Scientist: Our starting design is a 65-residue minibinder against a 23S rRNA (adenine-N6)-dimethyltransferase from Pseudonocardiaceae.

The target is: MHLLSSGRVITSLVAAADLGPDDLVIDFGAGPGTITAPLARTGSRVLAVERDPRFVAGLRRRFDDRPHVRVVHDDLRTVRLPRRAFAVVASIPFAVSTPLLRRLLTPAASGFCRAELVVEWGLAKRLTAARPRDAESAWWSCRFALTMRRRVPAGCFTPAPRVDAAHLGVRRRSDVDRRVSAILWALLSAAHRRPGSPARVALRGVAPPRITQRLLGDDPAPEITTDTWLALAKTLATDRNVSPPRGMP

The binder is: MITEKQIEVIKEILKEMGLAEKFKDEIEMIKEIKNGWLDKKNNILIVFVGNDIYEFDMDEIEKLI

Modelled complex:
């Protein structure tokens, strides 16, 4: 267990989340409450999610007199998430980062709006790459702006892990509505079925060849940037005759 | 401030959802409803039921009174 112990990093996380009294924020893997405490001071309502009963007992004692802080004794992989708008500020155990991100980023519709996270450096680097390698990564980056804010050295944890972490910022893109999302899903699903071939070939019958030729050229899906996927989906969304297939997650 | 009529409606909904057993007794259920988090901007009450949260649109609750 590596606990984030740098006050400077914790202050940066909380400040970046821009929280106030009308907000709801979740601290996944709250541990002893090192992030929970400064979250509570923002005036936001705070859900501190922790599965270890010893941490839960300590959290409940620490925050007993704070009615805007509630401790949830549950597993972050399965805990019920709010339907209303919520933010996340958390230092996530590296082993469960991807399961949690799937819960936050994959659903086409959810209350999740923004996050400030500490995750493993390699994961943050992959998530913020301009060219998402697979359909899942592209689906996330096209709907959320993912930003590498800074490296978090291993020495910021007690005990120190073997690798550095990163402060990852996550923001739902305001210019990607339900129609653009449905088109993106259809595009990414089709194109990534044949990742070694030009994406425009896989997209025959999904998008007009003139548009895919102009925007994608001969690039295969793993070489296409998030910006290009967005430009393509937005272009197709302006066509009133395009009806994207249903089935978004 | 949640009214007694609103509490009664939410209590009955929780019973219909099969969630009454998550509380020690009816007194505890009423206490958790009263201590729920009211989001005044969206008029939503968050009620804590064991380790879960349940959200009630208070505009819809008013229709049931």
């Amino acid at each position: 267990m590596h606990l984030l112990s740098s006050g400077r990093v914790i202050t940066s996380l909380v400040a970046a989340a821009d929280l106030g009294p009308d907000d709801l924020v979740i601290d996944f893997g709250a541990g002893p409450g090192t992030i929970t405490a400064p979250l509570a001071r923002t005036g936001s309502r705070v859900l501190a999610v922790e599965r270890d009963p010893r941490f839960v007992a300590g959290l409940r004692r620490r925050f007993d007199d704070r009615p805007h802080v509630r401790v949830v004794h549950d597993d972050l992989r399965t805990v019920r998430l709010p339907r209303r708008a919520f933010a996340v500020v958390a230092s996530i155990p590296f082993a469960v980062s991807t399961p949690l991100l799937r819960r936050l980023l994959t659903p086409a519709a959810s209350g999740f709006c923004r996050a400030e996270l500490v995750v493993e450096w390699g994961l943050a680097k992959r998530l913020t790459a301009a060219r998402p390698r697979d359909a899942e990564s592209a689906w996330w980056s096209c709907r959320f702006a993912l930003t590498m804010r800074r490296r978090v050295p291993a020495g910021c944890f007690t005990p120190a892990p073997r690798v550095d972490a990163a402060h990852l910022g996550v923001r739902r893109r305001s210019d990607v509505d339900r129609r653009v999302s449905a088109i993106l899903w259809a595009l990414l699903s089709a194109a990534h079925r044949r990742p070694g071939s030009p994406a425009r070939v896989a997209l025959r019958g999904v998008a007009p060849p003139r548009i895919t030729q102009r925007l994608l050229g001969d690039d295969p899906a793993p070489e296409i940037t998030t910006d290009t996927w967005l430009a393509l989906a937005k272009t197709l969304a302006t066509d009133r005759n395009v009806s994207p297939p249903r089935g978004m997650p | 401030m949640i009214t007694e009529k609103q509490i009664e409606v939410i209590k009955e909904i929780l019973k219909e959802m099969g969630l009454a057993e998550k509380f020690k007794d009816e007194i505890e259920m009423i206490k958790e409803i009263k201590n729920g988090w009211l989001d005044k901007k969206n008029n939503i009450l968050i009620v804590f039921v064991g380790n879960d949260i349940y959200e009630f649109d208070m505009d819809e609750i008013e229709k049931l009174i």

How does it sit?

Colleague: All structures and outcomes here come from computation, not experiment. The binder lays three strands against an arginine-rich surface. On strand 1, Trp37 lies among target residues including Leu24, Leu47 and Arg70, while Asp39 pairs with target Arg84. On strand 2, Phe48 touches target Leu47 and Arg70. Strand 3 runs along the target loop from Arg80 to Arg84.

Scientist: How does the binder substitution Leu38Arg rank against the start?

Colleague: Far below it in predicted binding. Leu38, on strand 1, makes a backbone hydrogen bond to target Arg45, and the variant cannot be placed reliably. Repulsion between the two arginines is a plausible cause. The start remains the current lead.

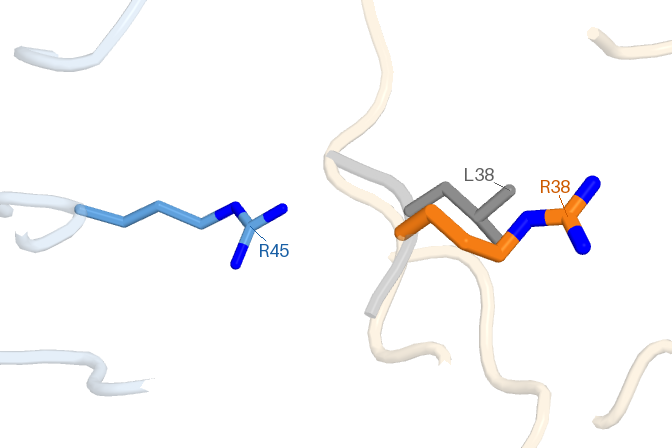
Leu38Arg beside target Arg45, with the old side chain gray, the new one orange and target residues blue. The close-ups each come from a single predicted structure, whose polar contacts are dashed; the text follows the consensus of the predictions, so the two can differ.

Scientist: Is the effect of Asn42Glu with Tyr54Glu on affinity positive, negative or null?

Colleague: Strongly positive, as modelled. Binder loop residue 42, previously without a steady contact, now rests against target Arg84 and hydrogen-bonds to the Ala85 backbone. On strand 3, residue 54 trades packing against target Arg80 for a salt bridge. Binder Ile44 also reaches target Arg84, though Asn51 loses a hydrogen bond to target His73. Acids probably suit this basic loop, but the credit cannot be divided. Both carry forward.

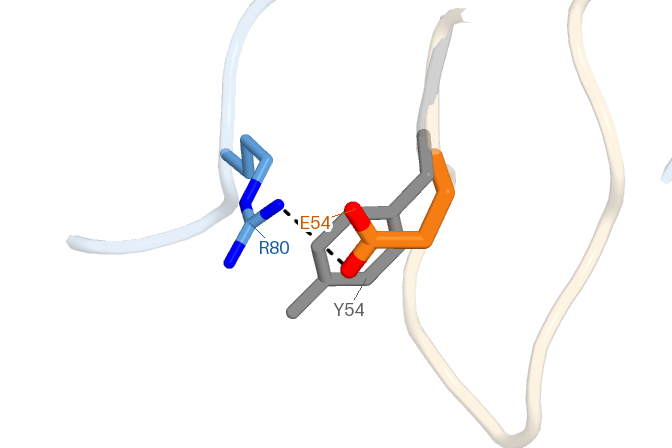
Tyr54Glu beside target Arg80.

Scientist: Is Ile53Tyr favourable or unfavourable for binding?

Colleague: Favourable, by prediction. This strand 3 position keeps its backbone hydrogen bond to target Arg80 and its contact with Pro82. Tyrosine adds packing against target Leu47 and Val72 and a hydrogen bond to the Arg80 backbone. The larger ring seems to span a hydrophobic patch better, and it joins the current lead.

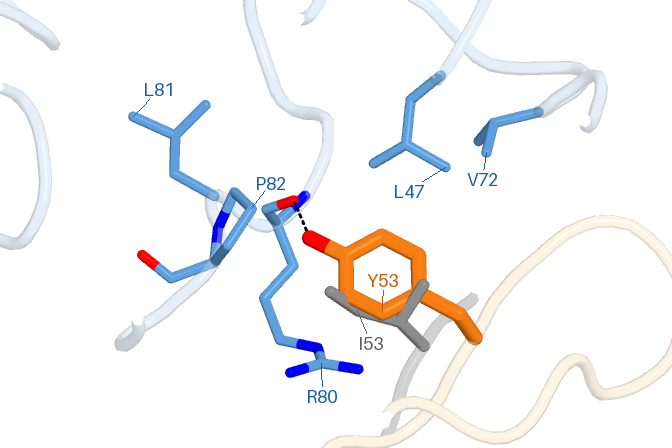
Ile53Tyr with target Leu47, Val72, Arg80 and Pro82.

Scientist: Should Asp39Leu be avoided?

Colleague: Yes, predicted binding drops sharply. Leucine gives up the salt bridge to target Arg84 and lies against Leu24 and Arg45 instead. The binder shifts: its Glu54 gains a bridge to target Arg83, but its Glu32 loses one to Arg70, and its Glu42 leaves Arg84 and Ala85. Aspartate may help hold the binder in register, and it stays.

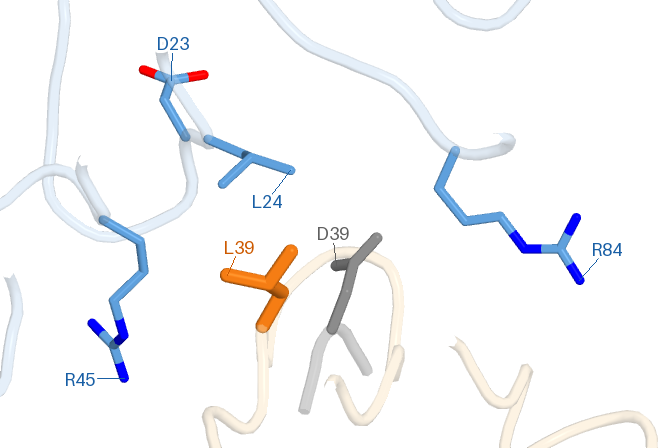
Asp39Leu with target Asp23, Leu24, Arg45 and Arg84.

Scientist: Where does Asp39Trp with Phe48Tyr rank against the current lead?

Colleague: Below it in computed binding. Tryptophan touches target Asp22, Leu24, Arg45 and Arg84 but cannot form a salt bridge, although binder Glu42 picks one up with Arg84. Tyrosine hydrogen-bonds to target Arg60 and the Val71 backbone while losing Leu47. The new contacts apparently fail to repay the lost ones, and neither substitution is kept.

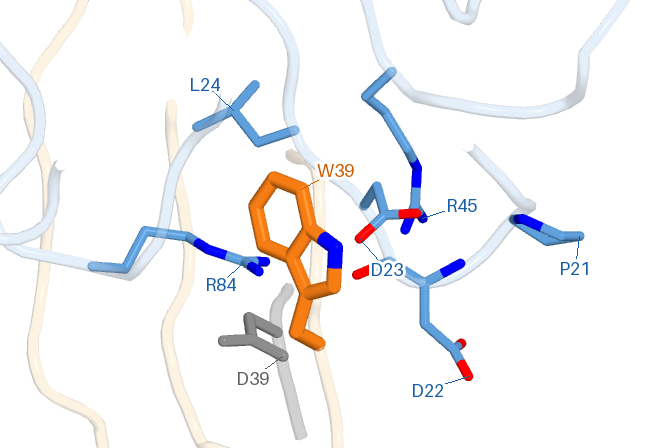
Asp39Trp with target Asp22, Leu24, Arg45 and Arg84.

Scientist: What effect does Trp37Tyr with Tyr53Met have on affinity?

Colleague: A large negative one is predicted, with no dependable binding arrangement. Trp37 normally contacts a broad target patch, and Tyr53 reaches target Leu47, Val72 and Pro82. Both replacements may cover less surface, but this step cannot separate them. The current lead stands.

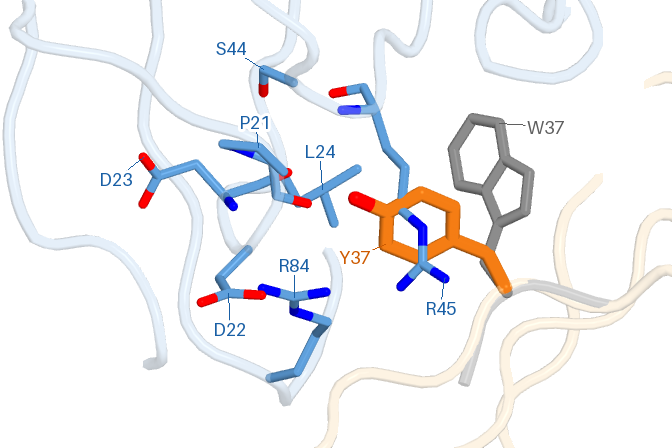
Trp37Tyr, overlaid on the earlier design's pose, with target Asp22, Leu24, Arg45 and Arg84.

Scientist: And Trp37Tyr alone: favourable or unfavourable?

Colleague: Very unfavourable for predicted binding, again without a settled placement, so this substitution is damaging by itself. Tryptophan spreads over target Leu24, Arg45 to Leu47 and His68 to Arg70, and hydrogen-bonds to the Pro67 backbone. A single ring probably cannot reproduce that fit. Trp37 stays.

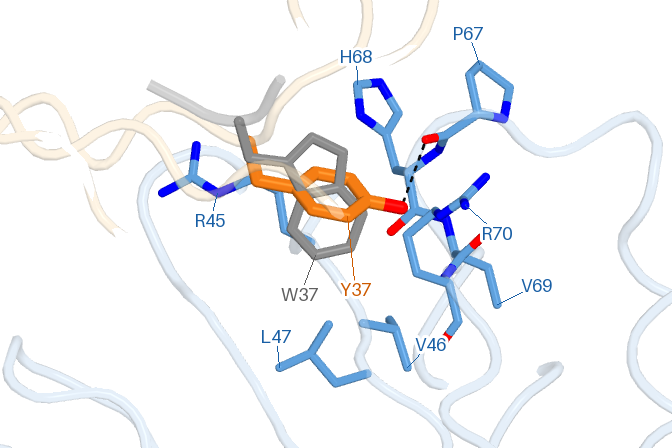
Trp37Tyr with target Arg45, Leu47, Pro67 and Arg70.

Scientist: Should Asp39Gln with Glu55Trp be avoided?

Colleague: Yes, expected binding falls steeply, and no convincing complex emerges. Binder Asp39 pairs with target Arg84, while Glu55, on strand 3, hydrogen-bonds to the backbone of target Arg83 and Arg84. Removing two acids beside these arginines likely spoils the charge match. Both substitutions are dropped.

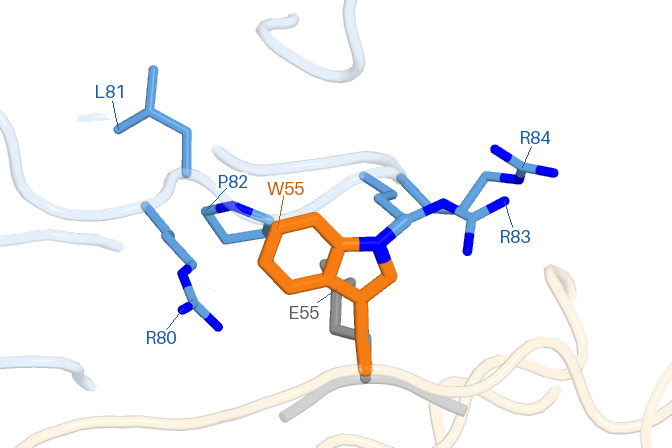
Glu55Trp beside target residues Arg80 to Arg84.

Scientist: How does Phe48Asp rank?

Colleague: Far below the current lead in modelled binding, and its position on the target is uncertain. Phenylalanine lies against target Leu47 and Arg70. A short, charged side chain presumably cannot replace that packing, even with an arginine nearby. Phe48 stays.

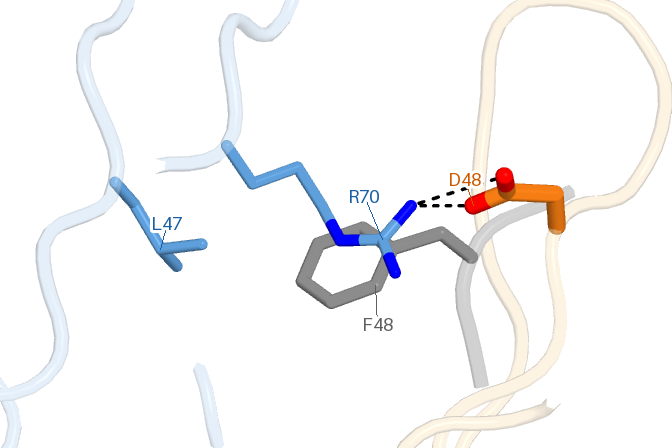
Phe48Asp with target Leu47 and Arg70.

Scientist: Is Glu55Asp positive, negative or null for affinity?

Colleague: Positive, in the prediction. Glutamate touches target Pro82 and Arg83 and bonds to the loop's backbone, but forms no salt bridge. Aspartate gives up the Pro82 and Arg84 contacts and bridges to both target Arg80 and Arg83. The shorter chain appears to position the same charge better. It carries forward.

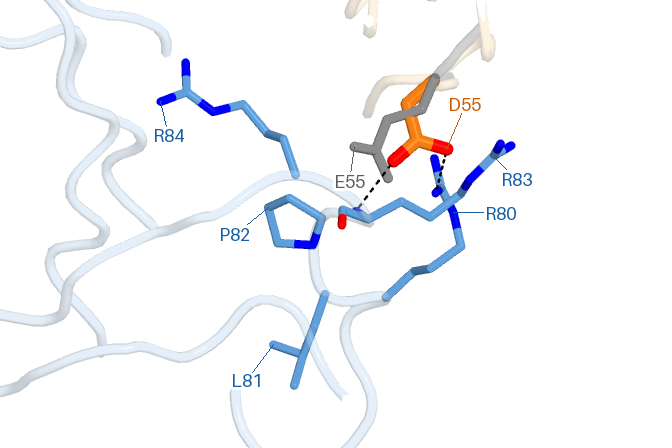
Glu55Asp beside target residues Arg80 to Arg84.

Scientist: Is Glu32Ile with Phe48Glu favourable or unfavourable?

Colleague: Highly unfavourable for computed binding, with no trustworthy placement. The pair removes a salt bridge from binder helix 2 to target Arg70, along with the ring lying against that arginine. It echoes Phe48Asp, although either substitution could contribute. Neither is kept.

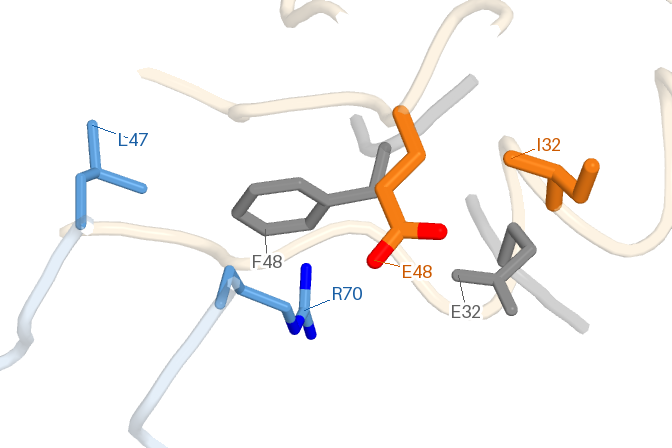
Phe48Glu and Glu32Ile with target Leu47 and Arg70.

Scientist: Should Ile46Lys with Phe48His be avoided?

Colleague: Yes, predicted binding is much weaker, and the binder finds no clear seat. Both residues are on strand 2. Lysine adds positive charge where isoleucine touches target Arg84 in the starting design, and histidine offers target Leu47 a more polar ring. Either could be responsible. The current lead is unchanged.

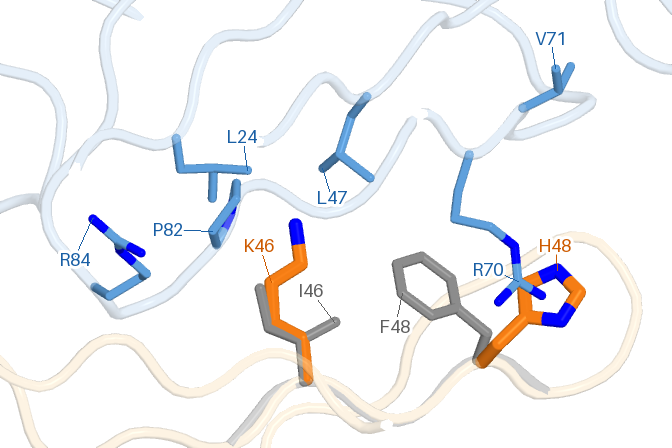
Ile46Lys and Phe48His, overlaid on the earlier design's pose, with target Leu24, Leu47, Arg70 and Arg84.

Scientist: Where does Asn51Asp with Asp52Asn rank?

Colleague: Above the current lead in predicted binding. At binder loop position 51, a hydrogen bond to target Arg60 becomes a salt bridge, and backbone pairing with target His73 persists. On strand 3, Asp52 sits near the like charge of target Asp74, whereas asparagine hydrogen-bonds to it and touches Val72. Binder Tyr53 loses target Leu47. Moving the charge by one residue plausibly adds attraction and relieves repulsion, and the pair is adopted together.

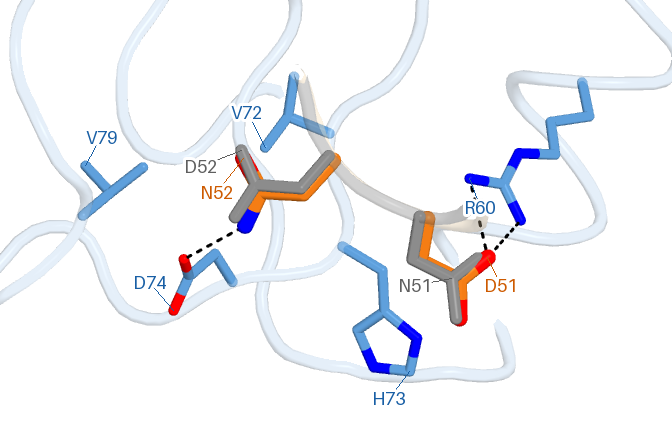
Asn51Asp and Asp52Asn with target Arg60, Val72, His73 and Asp74.

Scientist: What does Phe48Gln with Asp51His do to affinity?

Colleague: The computed effect is negative. Glutamine loses target Leu47 and only grazes Arg70 and Val71, while histidine replaces the salt bridge to target Arg60 with a hydrogen bond and packing. The binder gains backbone bonds to target Arg70, but its Glu32 loses the bridge there and its Trp37 loses the bond to target Pro67. The losses seem to outweigh the gains, so neither substitution carries forward.

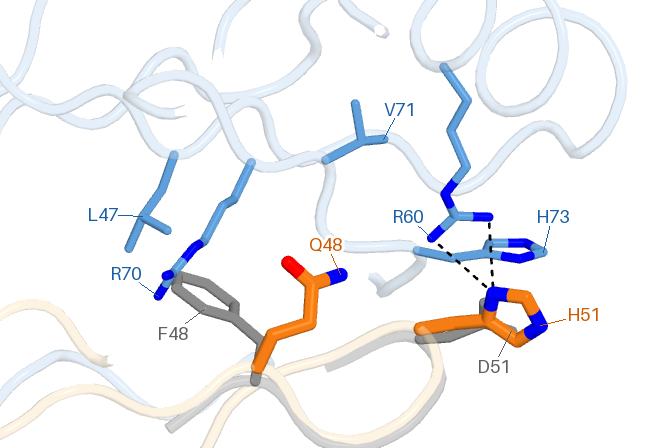
Asp51His and Phe48Gln with target Leu47, Arg60, Arg70 and His73.

Scientist: Is Trp37Ile with Leu38Trp favourable or unfavourable?

Colleague: Strongly unfavourable for modelled binding. Isoleucine touches only target Arg45, while the new tryptophan loses position 38's backbone bond to that residue and makes no lasting contact. Neighbouring side chains on a strand point opposite ways, which may be why the ring cannot simply move along. The pair is dropped.

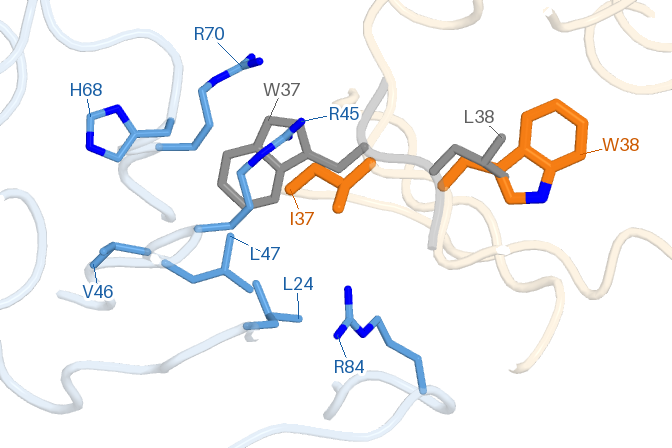
Trp37Ile and Leu38Trp with target Leu24, Arg45, Leu47 and Arg70.

Scientist: Which design is best overall?

Colleague: The one carrying Asn42Glu, Asn51Asp, Asp52Asn, Ile53Tyr, Tyr54Glu and Glu55Asp. It ranks far above the start in predicted binding, with a confidently modelled interface.

Its sequence is: MITEKQIEVIKEILKEMGLAEKFKDEIEMIKEIKNGWLDKKENILIVFVGDNYEDFDMDEIEKLI

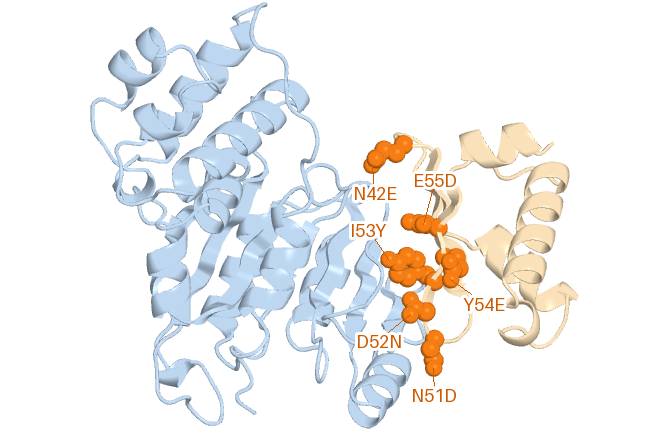
The whole final complex, with the target pale blue, the binder pale orange and side chains that differ from the start as orange spheres.

Scientist: What does this target want from a binder?

Colleague: The predictions favour an aromatic centre surrounded by well-placed acids. On the binder, that means Trp37 on the broad patch around target Leu47, Phe48 against target Leu47 and Arg70, and Tyr53 against target Pro82. Acids at binder positions 32, 39, 42, 51, 54 and 55 face target arginines, with aspartate preferred to glutamate at 55. Neutral Asn52 suits the spot beside target Asp74. Several of these preferences rest only on paired substitutions.

The predictions argue against shrinking Trp37, removing the acid at 39, or adding positive charge at 38 and possibly 46. Every variant with a more polar residue at 48 also ranks lower, so even on this basic surface, an acid should not displace that ring.